Designing a minibinder against a Microbacterium DUF1876 protein

The target is a DUF1876 domain-containing protein from Microbacterium, and the sequence used here may be a single domain of it. The site is a stretch of strands with a neighboring loop and helix, mixing nonpolar side chains with arginines.

Target sequence: MIEVEFRRPAASGYEAVGVLRVEDDGSYRVSGDIGVDLEEVTIMDRSAPGGRLALADDPVAWARKARRAFRTGYLVPVVVADTSPAASAPIVEG

Starting binder, 92 residues: MSEEELKEIERERLIREIDELLDEIVKAPGGKKVLVDKVVEKLRELKEVIPNPVERENLEDIIEEAEEIVKKPFKPKEYEFFVFHVKAIIAN

Predicted complex (target, then binder):
């Protein structure tokens, strides 16, 4: 399970506007009013066909990569939970 | 004082210092690269006192973002996004 909270600036700091929750089986749900349709947004991923990754194609990979590649609006994706297998595969040590 | 208590004190101090640097980045008419480099130093120190691997990965990602933006031609929006991103990560 991976949980991504989408945050944006507010007068008192930050406002959590929605959450993406992805299960290990690839099912996912979006809660809140994020202001964008996450299923319509792709993120850059060199390992994906055409260099872009869609949420529906690989929701677990999307959720992990969004913190690096998601740049839509003033939304900041923050991974708040990650209990999925291979979550700690830190291949890049350098 | 225990090692865990010392790390929590250090975490709170580093968060305050980072927040002050971010305010300077917003207000500065120039020299933002130097301020971003200082934020990176503090983020690396902060990463060392945070035990949660998800939080450490978030810090690694924002450090990488900072190293990329200082290499590009200056664009105010890029620094604005960076400030928002750091604040979102450290605010908990």
């Amino acid at each position: 399970m991976i949980e991504v909270e989408f945050r944006r600036p507010a007068a008192s700091g930050y406002e959590a506007v929605g959450v993406l929750r992805v299960e290990d089986d690839g099912s996912y749900r979006v809660s809140g009013d994020i202001g964008v349709d996450l299923e319509e947004v792709t993120i850059m991923d060199r390992s994906a066909p055409g260099g872009r990754l869609a949420l529906a194609d690989d929701p677990v990979a999307w959720a992990r990569k969004a913190r690096r590649a998601f740049r839509t609006g003033y939304l900041v994706p923050v991974v708040v939970a990650d209990t999925s297998p291979a979550a700690s595969a830190p291949i890049v040590e350098g | 004082m225990s090692e865990e208590e010392l790390k929590e004190i250090e975490r709170e101090r580093l968060i305050r210092e980072i927040d002050e640097l971010l305010d300077e980045i917003v207000k500065a008419p120039g020299g933002k690269k130097v301020l971003v480099d200082k934020v990176v130093e503090k983020l690396r120190e902060l990463k060392e006192v945070i035990p949660n691997p998800v939080e450490r990965e978030n810090l690694e990602d924002i450090i990488e973002e900072a190293e990329e933006i200082v290499k590009k031609p200056f664009k105010p929006k890029e620094y604005e996004f960076f400030v928002f991103h750091v604040k979102a990560i450290i605010a908990n």

The binder approaches with its third and fourth helices. Helix 3 faces target V79 and the arginines R67, R68 and R71, while helix 4 lies against target R7, P9, Y14, Y74, V76 and V78. All structures and outcomes here are computed predictions about the interface, not measurements. Each variant puts substitutions into the working design, the best binder so far, and is compared with it.

Q: N58 in helix 3 hydrogen-bonds to the backbone of target V79, and E80 in helix 4 grazes target Y74. What does N58I+E80D do?

A: It ranks lower and has no reliable pose. Isoleucine's side chain cannot hydrogen-bond, a plausible cause, though E80D may also contribute.

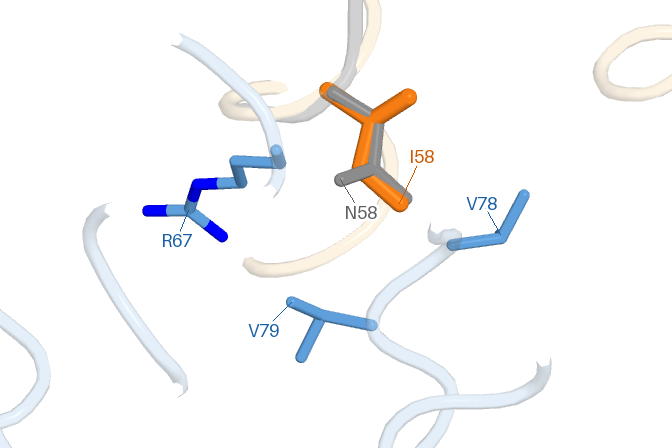
N58I overlaid on the earlier pose near target R67, V78 and V79, with the old side chain gray, the new one orange and target residues blue. Only one of the repeated predictions is pictured each time, with dashes for its possible hydrogen bonds; the description keeps to bonds found in a majority of the models.

Q: What about N58L alone, replacing that same link to target V79?

A: Predicted affinity falls, and the binder's placement becomes uncertain. Leucine is close to asparagine in size, so the missing amide is the likely problem: exposed backbone on a strand needs a polar partner.

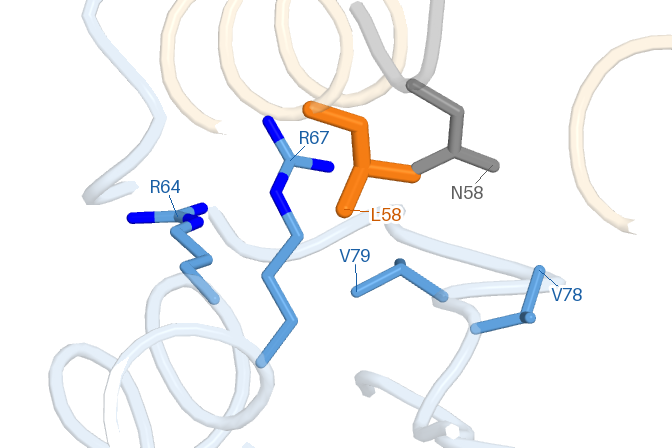
N58L near target R64, R67, V78 and V79.

Q: H85 in helix 4 rests on target V76, N58 bonds to target V79, and D19 (helix 1) and F81 (helix 4) have no steady partner. How does D19E+N58Q+F81E+H85N fare?

A: It underperforms in silico, without a dependable pose. Glutamine keeps an amide but may reach too far, and asparagine offers less packing surface than histidine. Neither effect is isolated.

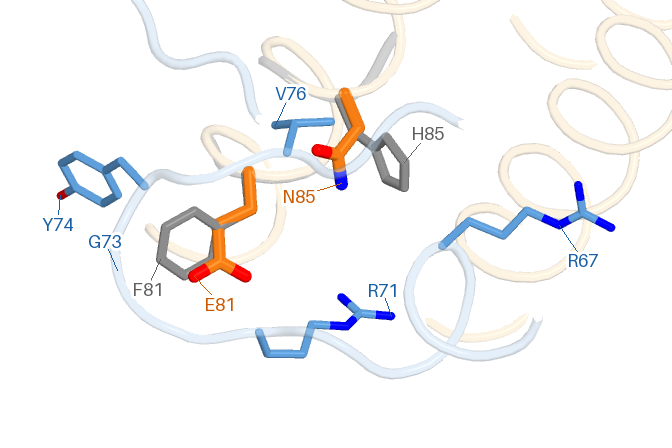
H85N and F81E overlaid on the earlier pose, near target R71, Y74 and V76.

Q: Suppose N58F puts an aromatic ring where asparagine bonds to target V79?

A: The result is a predicted loss, again with no clear binding mode. Extra nonpolar surface apparently cannot replace a well-placed hydrogen bond.

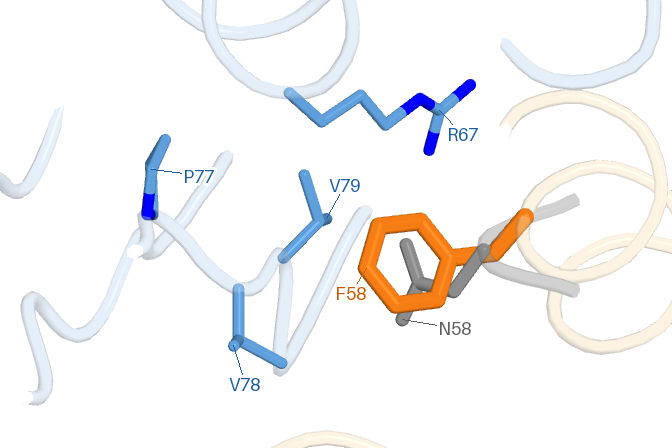
N58F overlaid on the earlier pose, near target R67, V78 and V79.

Q: I62 in helix 3 makes no steady target contact. Does I62L matter?

A: It outperforms in silico and enters the working design. L62 only brushes target R67, which explains little. Leucine suits helices better than beta-branched isoleucine, so it may help helix 3 settle.

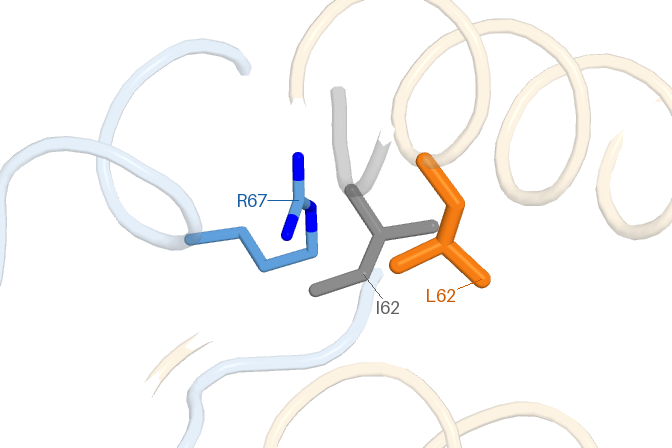
I62L beside target R67.

Q: V54 in helix 3 now nestles against target V79 and V80. What follows from V54I?

A: The ranking is essentially unchanged, so valine stays. I54 touches target V79 and D82, and binder F81 picks up target Y74. The extra carbon seems tolerated without adding anything overall.

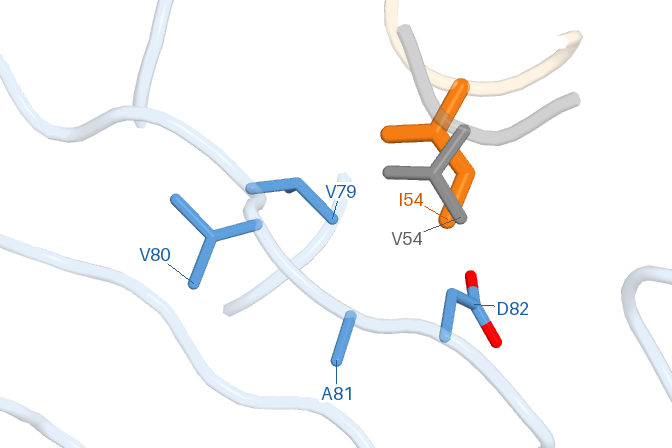
V54I beside target V79, V80 and D82.

Q: In helix 4, A88 sits against target R7 and V76, its backbone hydrogen-bonding to R7, and A91 touches target Y14. What happens with A88E+A91L?

A: Predicted affinity falls sharply, and no convincing pose emerges. These alanines probably let the helix lie close to the target, and larger side chains could push it away.

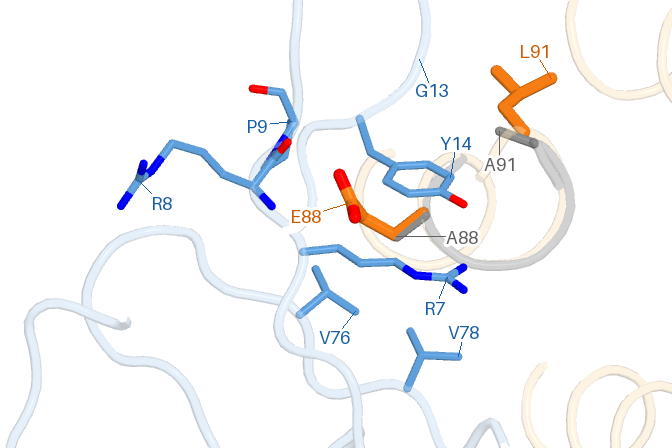
A88E and A91L overlaid on the earlier pose, near target R7, Y14 and V76.

Q: V54 leans on target V79 and V80, while H85 touches target V76 and now hydrogen-bonds to target R67. And V54D+H85N?

A: This pair ranks far lower, with the pose unresolved. A charge against valines is probably costly, and asparagine may be too short for histidine's contacts.

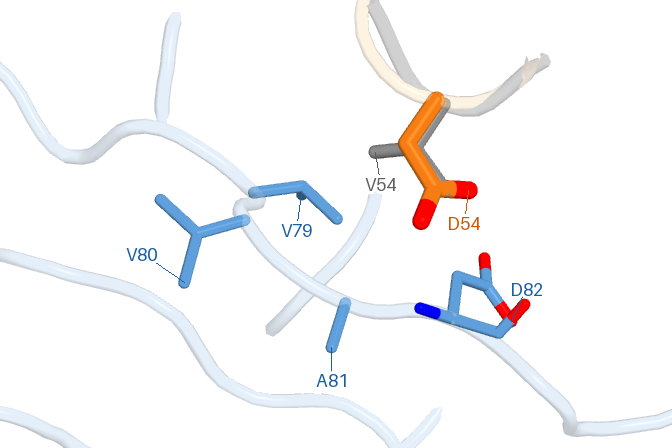
V54D overlaid on the earlier pose, near target V79, V80 and D82.

Q: E65 in helix 3 forms a salt bridge with target R67, and the terminal N92 skims target R7 and Y14. Where does E65M+N92E land?

A: It is predicted to destabilize the complex. M65 has no steady partner, E92 just reaches target Y14, and binder E78 loses its salt bridge to target R71. New packing, of binder E57 on target R67 and binder F84 on target V76, apparently cannot offset the lost polar pairings.

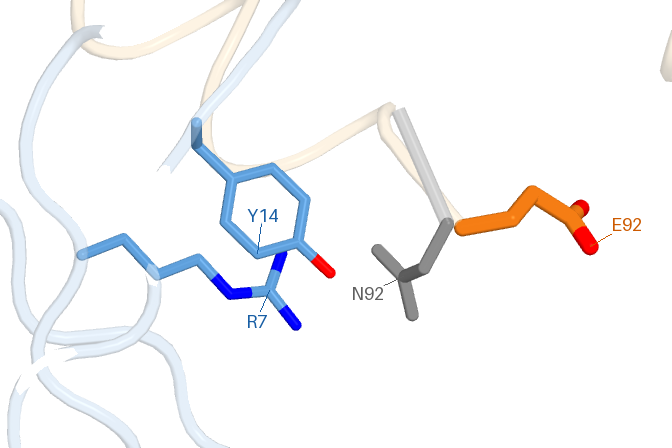
N92E beside target R7 and Y14.

Q: With V54 against target V79 and V80, and A88 against target R7 and V76, what does V54M+A88D bring?

A: It brings a large predicted loss and no trustworthy pose. Both variants with an acid at 88 fare badly despite the nearby arginine, suggesting a cramped spot, though neither tests that position alone.

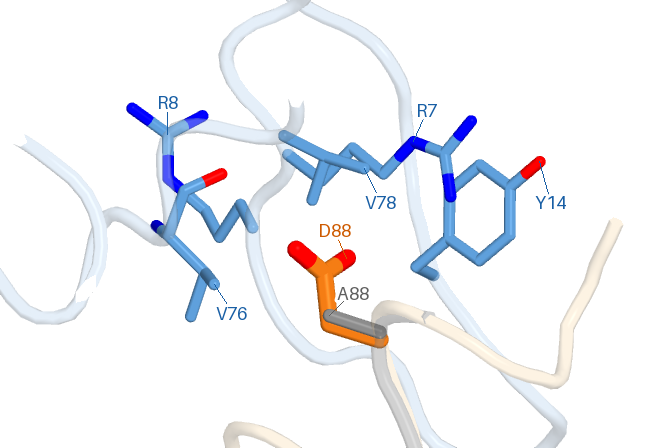
A88D overlaid on the earlier pose, near target R7, Y14 and V76.

Q: Binder E65, E68 and E78 form salt bridges with target R67, R68 and R71 respectively, while E80 has no steady contact. What of E65K+E68A+E78D+E80M?

A: It underperforms badly in silico and cannot be placed reliably. The substitutions remove, shorten or reverse acids facing an arginine-rich patch, probably spoiling the charge match.

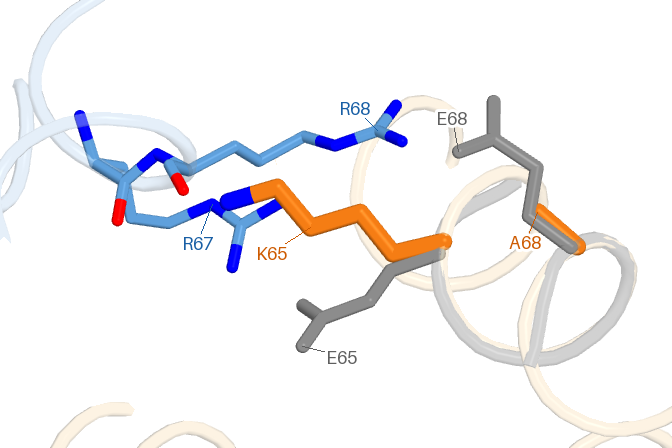
E65K and E68A overlaid on the earlier pose, near target R67 and R68.

Q: P51, in a binder loop, has no steady target contact, and E65 pairs with target R67. How does P51V+E65Q compare?

A: Predicted affinity rises sharply, and both substitutions are carried forward. Q65 hydrogen-bonds to target R67 and to the backbone of target R71, against which it also packs. Binder D61 and E64 gain salt bridges to R71, and binder E80 bonds to target Y74. Meanwhile, binder E64 and E68 lose target R68, and binder E78 loses R71.

An amide can donate as well as accept hydrogen bonds, which may explain the fit. V51 still has no steady contact, but it could reshape the loop, so the credit remains undivided.

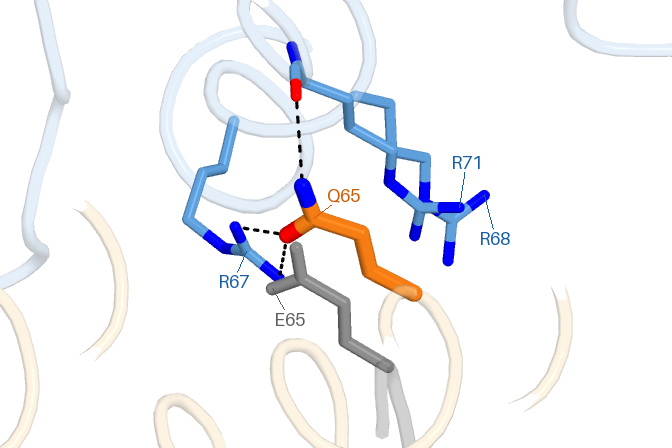
E65Q beside target R67, R68 and R71.

Q: V54 now touches target V79 and D82, and F81 covers target T72, G73 and Y74. What does V54I+F81I do?

A: It ranks much lower. Both isoleucines keep the same partners, and binder F84 loses contact with target R7. The contacts do not explain so large a drop.

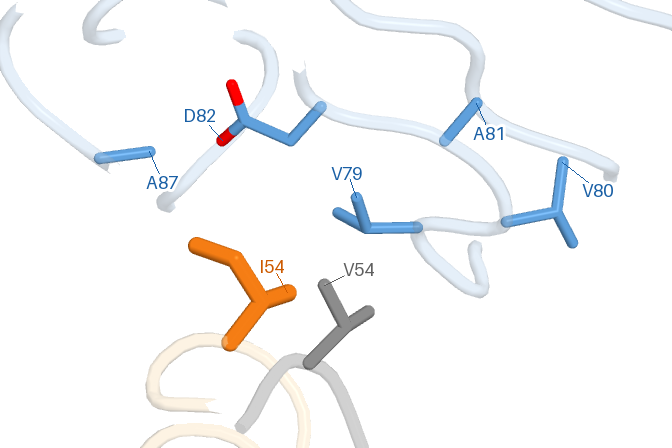
V54I beside target V79, V80 and D82.

Q: F84 in helix 4 lies among target R7, R8, P9, Y14, Y74 and V76. H85 touches target R71 and V76 and bonds to the backbone of target G73. V54 meets target V79 and D82, while V70 in helix 3 has no steady partner. What about V54D+V70G+F84E+H85N?

A: The predicted loss is large, with no settled pose. Charges replace nonpolar packing groups, and glycine may loosen the helix, so several causes are plausible.

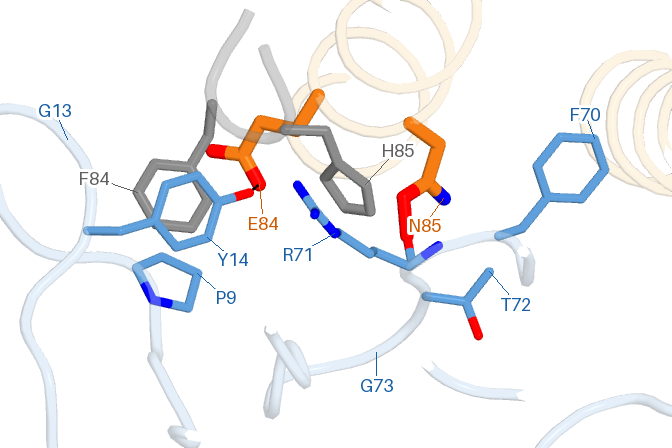
F84E and H85N near target P9, Y14, R71 and G73.

Q: D61 in helix 3 pairs with target R67 and R71, E80 bonds to target Y74, F81 covers the target's T72 to Y74 loop, and F84 sits by target P9 and Y14. How does D61W+E80D+F81Y+F84Y fare?

A: It is predicted to destabilize the complex severely, and its pose is uncertain. Tryptophan cannot form salt bridges, and the tyrosine hydroxyls may lack room or partners.

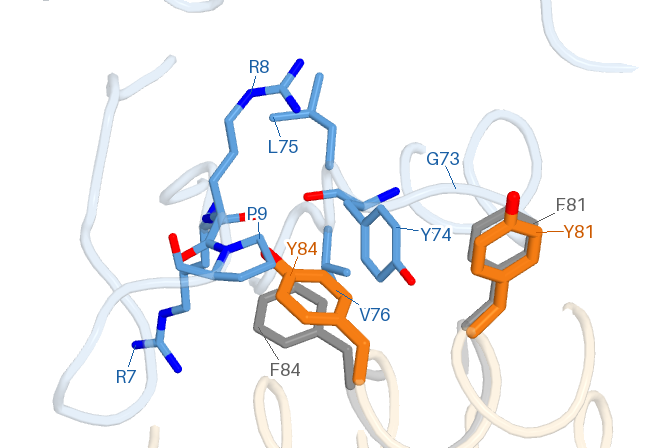
F84Y and F81Y overlaid on the earlier pose, near target P9, Y74 and V76.

Q: Take V54 on target V79, D61 on target R67 and R71, E80 on target Y74, and F84 by target P9. What follows from V54F+D61S+E80K+F84S?

A: Predicted affinity drops steeply, leaving no credible pose. The serines give up an acid and a broadly packed ring, either of which could account for it.

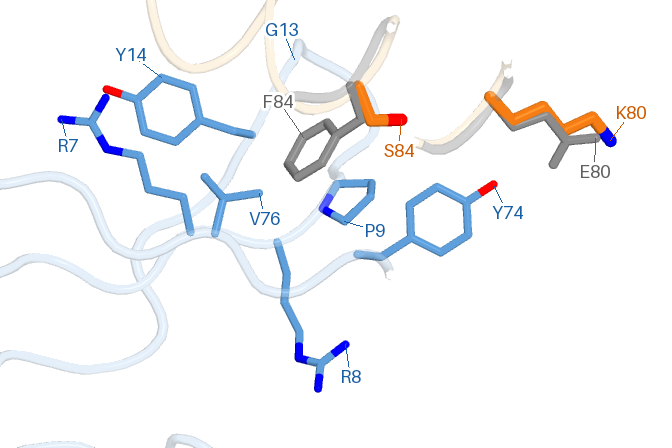
F84S and E80K overlaid on the earlier pose, near target P9, Y14 and Y74.

Q: N58 bonds to target V79, L62 brushes target R67, I89 in helix 4 rests on that arginine, and A91 meets target Y14. What does N58L+L62F+I89N+A91D do?

A: It ranks far lower, with no firm placement. N58L already underperforms alone, and polar groups at 89 and 91 may further weaken packing.

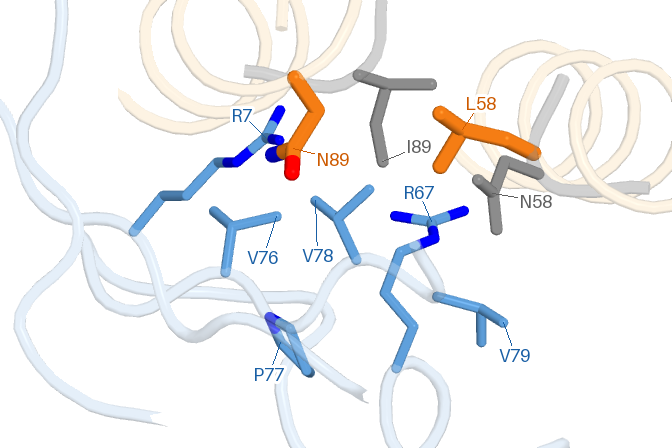
I89N and N58L overlaid on the earlier pose, near target R67, V76 and V79.

Q: L62 is near target R67, E80 bonds to target Y74, F81 lies on the target's G73 loop, and F84 spans target P9, Y14 and V76. And L62N+E80R+F81Y+F84L?

A: It underperforms heavily in silico and yields no reliable pose. Leucine may not fill the ring's space at 84, though the other substitutions cloud that reading.

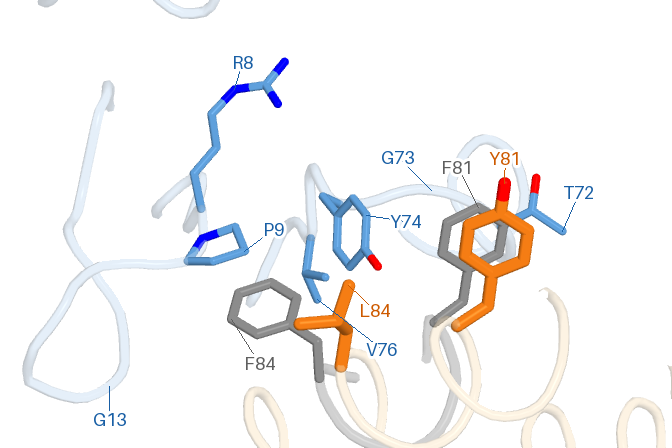
F84L and F81Y overlaid on the earlier pose, near target P9, Y74 and V76.

Q: Binder F74 (loop) and K77 (helix 4) have no steady contacts, E80 bonds to target Y74, and F81 touches target T72, G73 and Y74. How does F74M+K77R+E80D+F81I compare?

A: It gives a predicted gain and becomes the working design. M74 has no steady partner, R77 and D80 lightly touch target Y74, and I81 keeps target G73 and Y74. These contacts do not account for the gain. F81I and E80D also appear in lower-ranking variants, so their effects may depend on the accompanying substitutions.

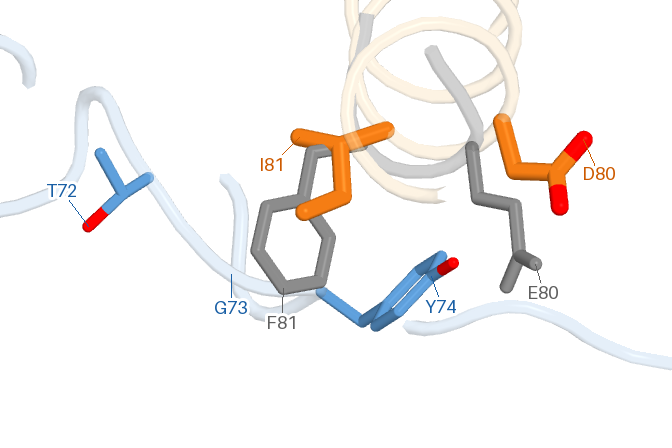
F81I and E80D beside target T72, G73 and Y74.

That variant is the best overall. It carries P51V+I62L+E65Q+F74M+K77R+E80D+F81I, ranks far above the start, and has a confidently predicted interface.

Final binder: MSEEELKEIERERLIREIDELLDEIVKAPGGKKVLVDKVVEKLRELKEVIVNPVERENLEDLIEQAEEIVKKPMKPREYDIFVFHVKAIIAN

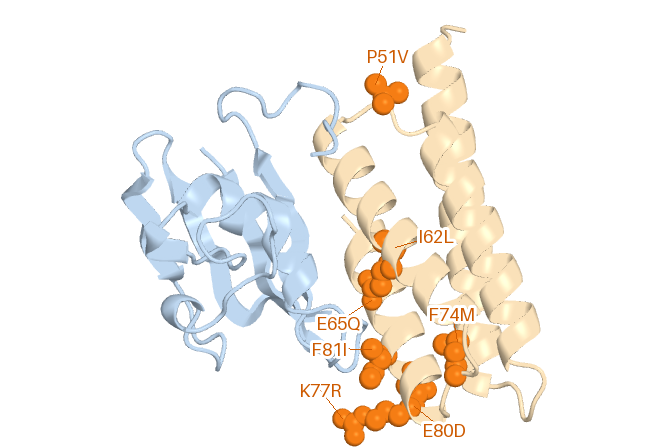
The final complex, with the target pale blue, the binder pale orange and side chains that differ from the start as orange spheres.

What does this target want from a binder? On helix 3, the predictions favor asparagine at 58 for the backbone of target V79, a modest nonpolar side chain at 54, and leucine at 62. Toward target R67 and R71 they favor acids at 61, 64 and 68, with glutamine at 65, tested only together with V51.

On helix 4, they favor phenylalanine at 84 among target P9, Y14, Y74 and V76, histidine at 85 for the backbone of target G73, alanines at 88 and 91, and nonpolar side chains at 81 and 89.

The predictions argue against nonpolar replacements at 58, charges at 54, 84, 88 or 91, and stripping acids from the face that meets the arginines. Of these warnings, only the one for 58 rests on single substitutions; the others are inferred from combined changes.